Designing a minibinder against an actinomycete cupin domain

The surface covered by the binder consisted of a loop near the start of the target chain and the beta strands beside it. The target was an (S)-ureidoglycine aminohydrolase cupin domain-containing protein from Actinomycetes, and the binder was a helical miniprotein of 94 residues. All structures and binding effects described here were predicted by computation, and none was measured.

Target sequence: MTTFYTVDDVTTAPLTPSAAPPIVLEGDPKATKTVLHRDGATELGIWECTPGVFRSEKKNISEFMHFVAGKGRIEHSDGTVTDIRPGTVLHVHHGYIGTWYVEEPVRKVYTAIEKPDAQ

Starting binder sequence: QQQQHLTPEQQQLKQQELEKLKKIVIKRMIKAIIIMIIAEIIYEILMMLVDDPFSEEAEYIEYVYSEIMRKAQKNFRRNKKNYEYVIEEQKKLQ

Structure prediction before any mutation:
Amino acid sequence: MTTFYTVDDVTTAPLTPSAAPPIVLEGDPKATKTVLHRDGATELGIWECTPGVFRSEKKNISEFMHFVAGKGRIEHSDGTVTDIRPGTVLHVHHGYIGTWYVEEPVRKVYTAIEKPDAQ
Amino acid sequence: QQQQHLTPEQQQLKQQELEKLKKIVIKRMIKAIIIMIIAEIIYEILMMLVDDPFSEEAEYIEYVYSEIMRKAQKNFRRNKKNYEYVIEEQKKLQ
């Protein structure tokens, strides 16, 4: 069985409240998401966040992000900047830290792969 | 419940990240203070220039000033909490 998501499906999908951004520096950003698929350590979903400034940490997760809506930027820990706009693609590895500046509500399709702790 | 001790390398990395966050938080608190000072100065100048203190112009000036101050104060308080978080986490590493 094959599952299809059109641009309209992703852009208009209803979302429910998600974990708040971890460290908020400015504004009141609110996150929402829906999980499209989960298989073991892999999660595929749609996520949206309202305007604000916050730190993003990916301690045990690597994540591929395809932005479909919104405006803003991400300042990475090395000082480089990625603009957020429809079409932006970003891949971050576990241990990633960055600062998000969300100007207009951003929405992304993501694939997150959880790295297990050393046990 | 088992807890894992941080290695010396993990402690050093955590301290580095806390120092980066502390600098960002302090910068944000200072920015909020500067915004409040500038807003107060501009407000006083604009209200001196208003002919009619009951005009729509005066009401708009009051509204914009109040919103700027409210947002700046909120951002200051939030980052003060972030600062306190950083200090508490740094104490755990000492």

On the target, the loop ran from Ile23 through Val24, Leu25 and Glu26 to Gly27, and the strands contributed Val53, Arg55, Ile97, Thr99 and Tyr101. Each variant was built on the baseline, the best design up to that point, and compared with it. The first baseline was the starting binder, which could not be placed reliably on the target.

1. The first replacement was Leu21Gln, in helix 1 of the binder, where the leucine had no assignable contacts. Predicted binding was weaker, and the leucine stayed. The variant also lacked a dependable binding mode, so no contact could explain the difference.

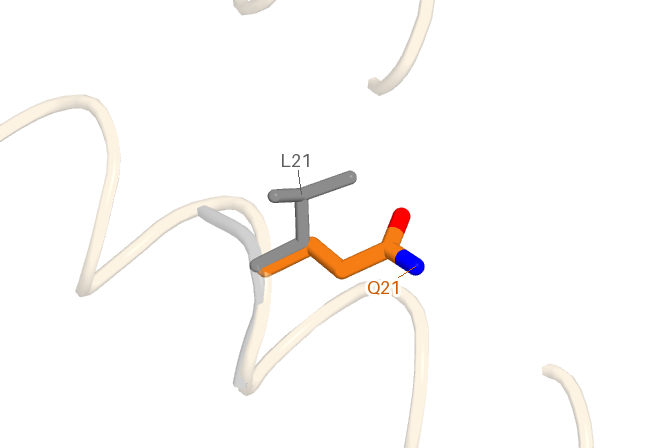
Leu21Gln, with the old binder laid onto the new pose and no target residue near enough to draw; in the close-ups, old side chains are gray, new ones orange and target residues blue. These views use one predicted model apiece and draw its polar contacts as dashes; a bond that most other predictions lack is treated as absent in the text.

2. Asn75Thr and Arg78Leu were made together in helix 2, again at positions with no assignable partners. The pair was predicted to boost binding, and both replacements entered the baseline. The binder now had a defined position, with Leu78 resting against target Val24 and Thr75 just grazing target Leu25 and Glu26. Leucine plausibly suited a nonpolar valine better than a charged arginine did, but neither replacement was tested alone.

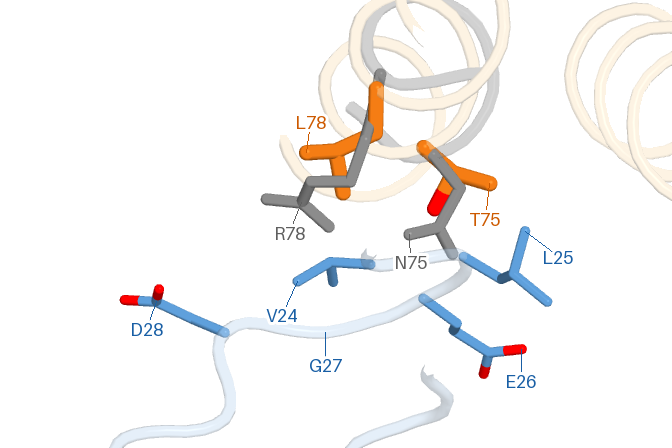
Asn75Thr and Arg78Leu, with target Val24, Leu25, Glu26, Gly27 and Asp28.

3. Ile24Trp enlarged a helix 1 side chain that lay against target Leu25. The predicted effect was negative, and isoleucine was retained. The variant could not be positioned with confidence, perhaps because the large indole ring fitted less well beside Leu25 than the compact isoleucine.

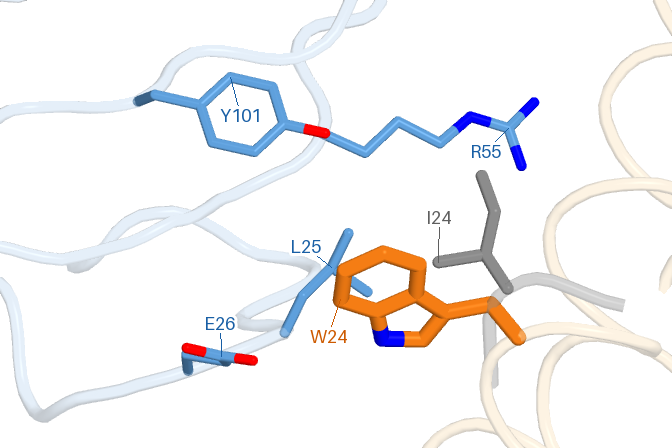
Ile24Trp, with target Leu25, Glu26, Arg55 and Tyr101.

4. Asn79Ala and Gln90Glu both altered helix 2. Asn79 had formed a hydrogen bond to the backbone of target Leu25, whereas Gln90 had no consistent partner. The modelled interface deteriorated sharply, and the pair was dropped. No reliable arrangement of the complex remained. An alanine side chain cannot form hydrogen bonds, which made position 79 the likelier cause, although the added charge at position 90 could not be excluded.

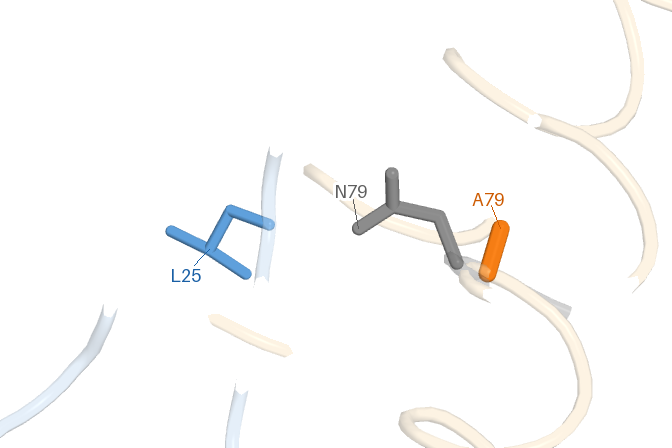
Asn79Ala, with target Leu25.

5. Arg28Phe put an aromatic ring in place of a helix 1 arginine that lay against target Leu25 and formed a salt bridge with target Glu26. The replacement was predicted to be strongly deleterious and was not adopted. The binder's position became uncertain, suggesting that in this baseline the ring could not make up for the lost charge pair.

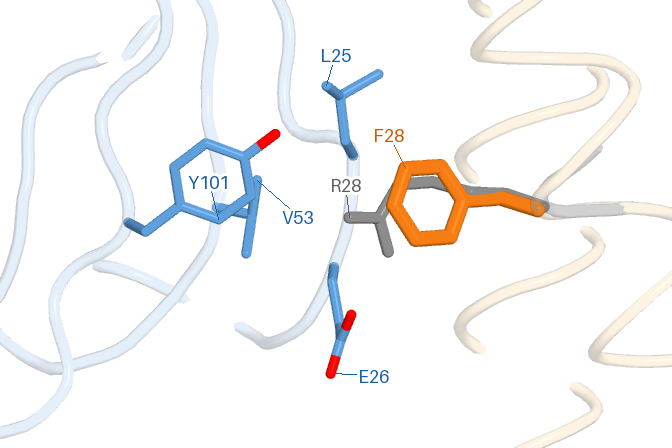
Arg28Phe, laid onto the earlier design's pose, with target Leu25, Glu26, Val53 and Tyr101.

6. This variant combined Leu21Gln with Asn79Tyr. In the baseline, binder Leu21 nestled against target Ile23 and Arg55, and Asn79 held the backbone of target Leu25. Predicted binding was much weaker, so neither replacement was kept. There was no trustworthy pose to inspect, and because both positions had touched the target, the loss could not be assigned to either.

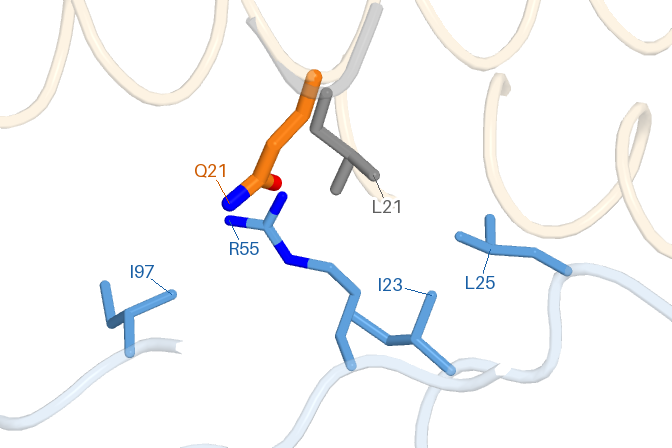
Leu21Gln, laid onto the earlier design's pose, with target Ile23, Leu25, Arg55 and Ile97.

7. Leu21Gln was next made alone, at the same contact with target Ile23 and Arg55. It was predicted to diminish binding greatly, and the baseline stood. The complex again lost its defined arrangement, probably because a polar amide was a poor partner for isoleucine and for the hydrocarbon stem of arginine. This replacement was enough to account for the preceding result, leaving the effect of Asn79Tyr unknown.

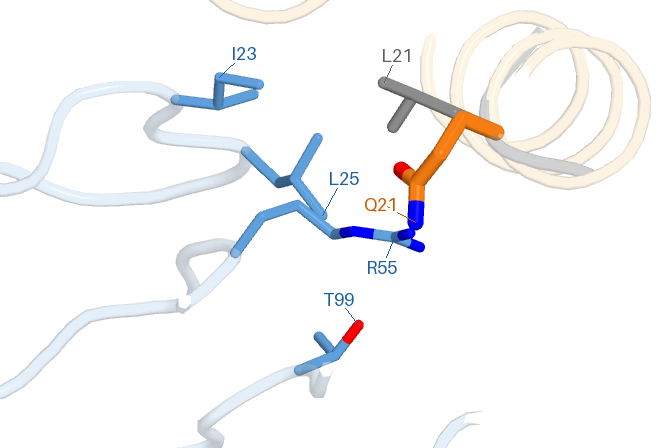
Leu21Gln alone, laid onto the earlier design's pose, with target Ile23, Leu25, Arg55 and Thr99.

8. Pro53Lys changed a binder loop residue that made no lasting contact with the target. It was predicted to be neutral and was not carried forward. The lysine found no partner either, so its charge and flexibility apparently mattered little there.

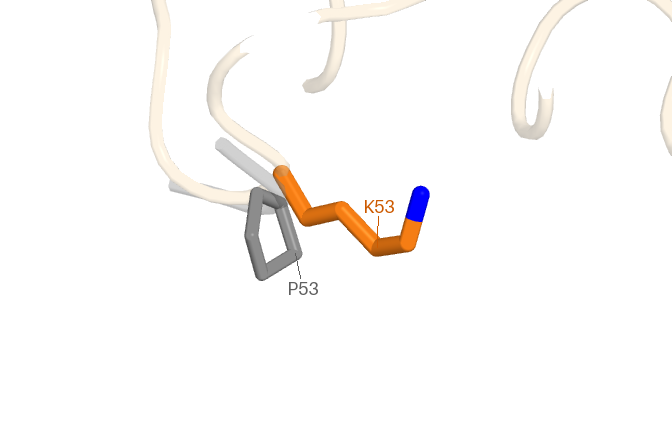
Pro53Lys, with the old binder laid onto the new pose and no target residue within drawing range.

9. Lys74His replaced a helix 2 lysine that formed a salt bridge with target Asp28. The modelled interface improved, and His74 joined the baseline. In place of the salt bridge, the histidine made a hydrogen bond to the backbone of target Gly27. Glycine leaves its backbone accessible, and a short, fairly rigid side chain bonded there may have located the helix more precisely than a flexible lysine could.

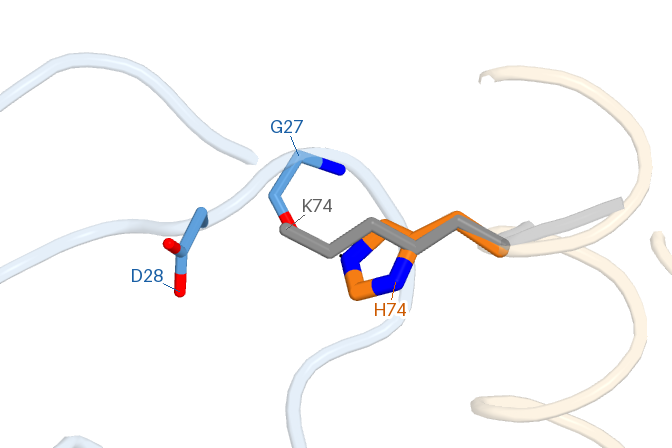
Lys74His, with target Gly27 and Asp28.

10. Leu21Gln was tried with His74 present, the leucine still lying against target Ile23 and Arg55. The predicted effect was strongly negative, and Leu21 remained. The variant had no dependable placement, so the new hydrogen bond from helix 2 did not appear to compensate for the nonpolar contact from helix 1.

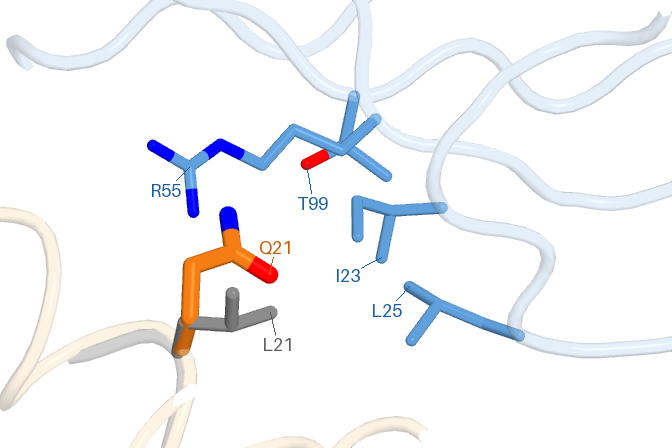
Leu21Gln in the His74 background, laid onto the earlier design's pose, with target Ile23, Leu25, Arg55 and Thr99.

11. Arg28Phe was made on the His74 baseline, in which the arginine still touched target Leu25 and paired with target Glu26. It was predicted to boost binding greatly and was carried forward. The ring lay against target Leu25, Glu26 and Val53. Elsewhere, binder Lys31 gained a salt bridge with Glu26, and binder Asn79 came to rest against Leu25. The likely gain was that phenylalanine covered nonpolar surface while lysine took over the charge pair. This design differed from variant 5 only at position 74, so the predicted benefit depended on His74, although the contacts did not reveal how.

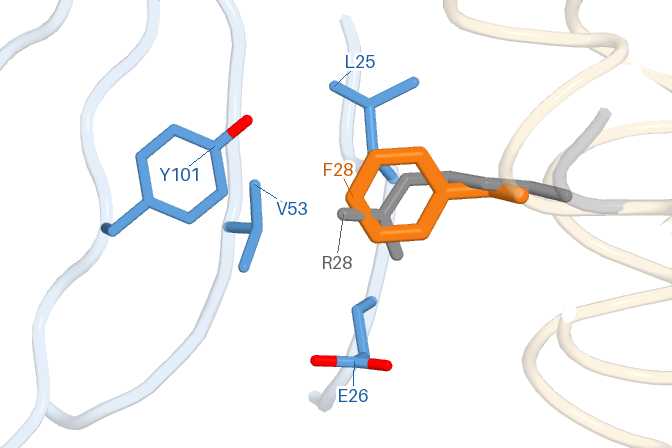
Arg28Phe in the His74 background, with target Leu25, Glu26, Val53 and Tyr101.

12. Leu21Gln was then introduced alongside Phe28, with the leucine's contacts to target Ile23 and Arg55 as before. Predicted binding was far weaker, and the variant was set aside. Its position on the target was unresolved, which suggested that even the added aromatic contact could not stand in for Leu21.

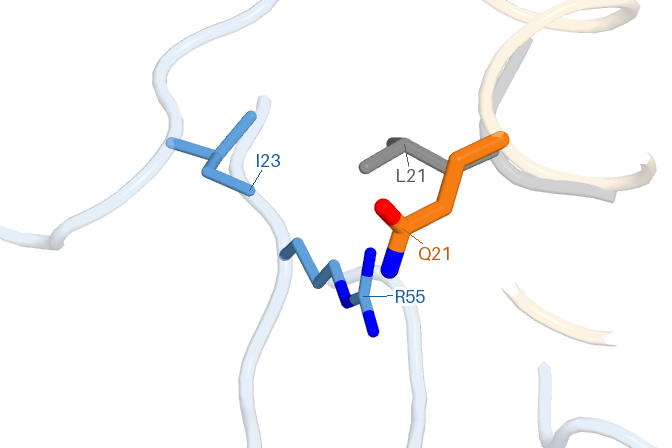
Leu21Gln in the Phe28 background, laid onto the earlier design's pose, with target Ile23 and Arg55.

13. Gln1Asn shortened the binder's first residue, which had no regular contact with the target. Predicted binding was essentially unchanged, and glutamine was kept. Asparagine likewise stayed clear of the interface, as might be expected of a similar amide at the end of the chain.

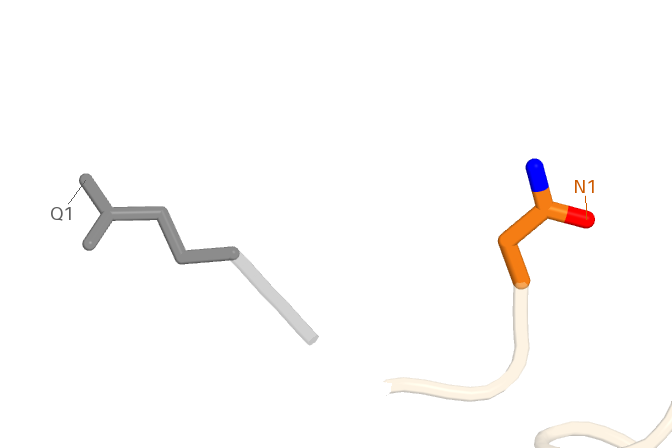
Gln1Asn, with the old binder laid onto the new pose and no target residue close enough to show.

14. Ile24Trp was revisited on the Phe28 baseline, where the isoleucine still lay against target Leu25. The replacement was predicted to be strongly deleterious, and Ile24 stayed. This time the complex remained well defined: tryptophan touched target Leu25, Glu75, Thr99 and Tyr101, and binder Phe28 also reached Tyr101. These broader contacts did not explain the loss. Taken with variant 3, the result suggested that the position accommodated so bulky a side chain poorly.

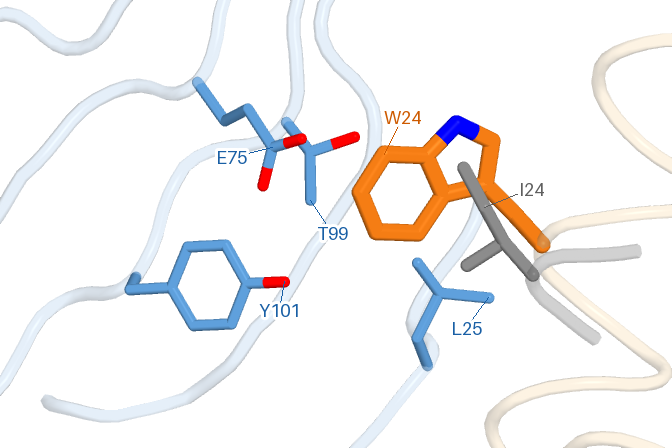
Ile24Trp in the Phe28 background, with target Leu25, Glu75, Thr99 and Tyr101.

15. Lys31Phe exchanged the helix 1 lysine paired with target Glu26 for an aromatic residue. The modelled interface deteriorated severely, and the lysine was retained. No convincing binding mode survived. With Arg28 already gone, this replacement removed the remaining salt bridge to Glu26, which probably still needed a positive partner.

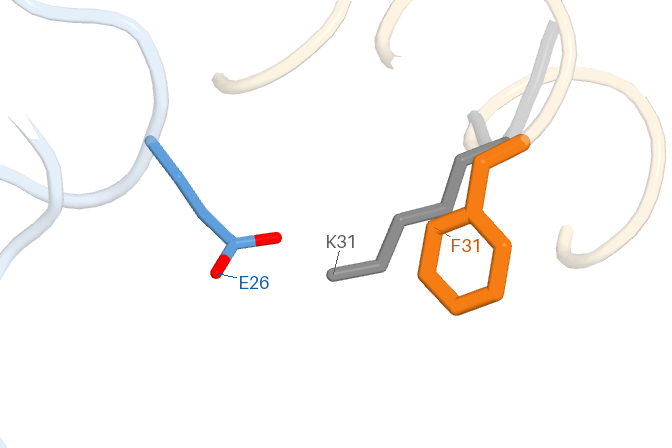
Lys31Phe, laid onto the earlier design's pose, with target Glu26.

16. Val86Ile slightly enlarged a helix 2 residue that had no persistent target contact. The predicted effect was negligible, and valine stayed in the baseline. Isoleucine did not engage the target either. Binder Leu21 lost its contact with target Ile23, a shift that the contacts at position 86 did not explain.

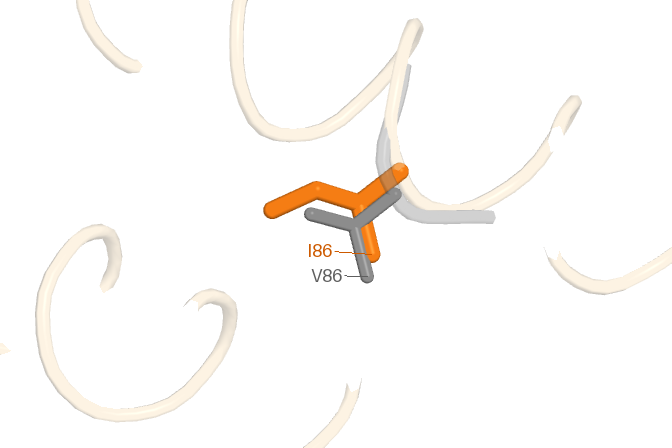
Val86Ile, with no target residue near enough to be drawn.

The best design overall was variant 11, carrying Arg28Phe, Lys74His, Asn75Thr and Arg78Leu. Its predicted binding was far stronger than that of the starting binder, and its interface was modelled with confidence.

Final binder sequence: QQQQHLTPEQQQLKQQELEKLKKIVIKFMIKAIIIMIIAEIIYEILMMLVDDPFSEEAEYIEYVYSEIMRKAQHTFRLNKKNYEYVIEEQKKLQ

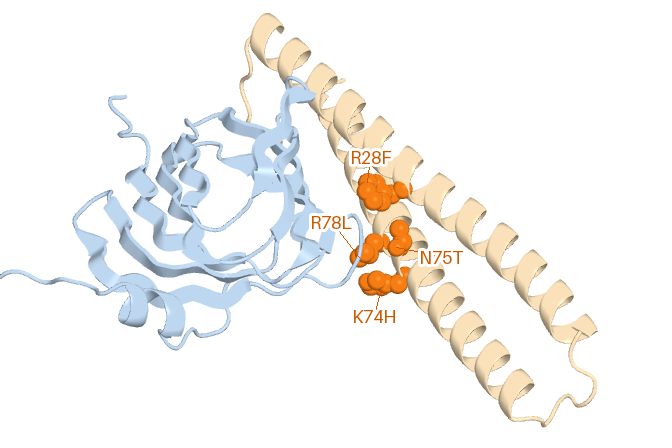
The whole final complex, with the target in pale blue, the binder in pale orange and the side chains that differ from the start as orange spheres.

The predictions favored a binder that engaged the target loop from Ile23 to Gly27 with both helices. On helix 1, they favored leucine at position 21 against target Ile23 and Arg55, and a compact nonpolar residue at position 24 against target Leu25. Phenylalanine was preferred at position 28, reaching target Val53, in a design that also had His74 and a positive Lys31 to pair with target Glu26.

On helix 2, the favored design offered polar side chains to the target backbone, with His74 bonded to Gly27, Asn79 to Leu25 and Asn82 to Val24. Leu78, introduced together with Thr75, covered target Val24 and Glu26. Binder Glu17 and Tyr85 lay against target Ile97 and Ile23, respectively, but like Asn82 they were never varied.

The predictions disfavored glutamine at binder position 21, tryptophan at position 24 and leaving target Glu26 without a positive partner. Less directly, they argued against giving up the hydrogen bond from Asn79. The replacements at binder positions 1, 53 and 86, outside the interface, offered no predicted gain.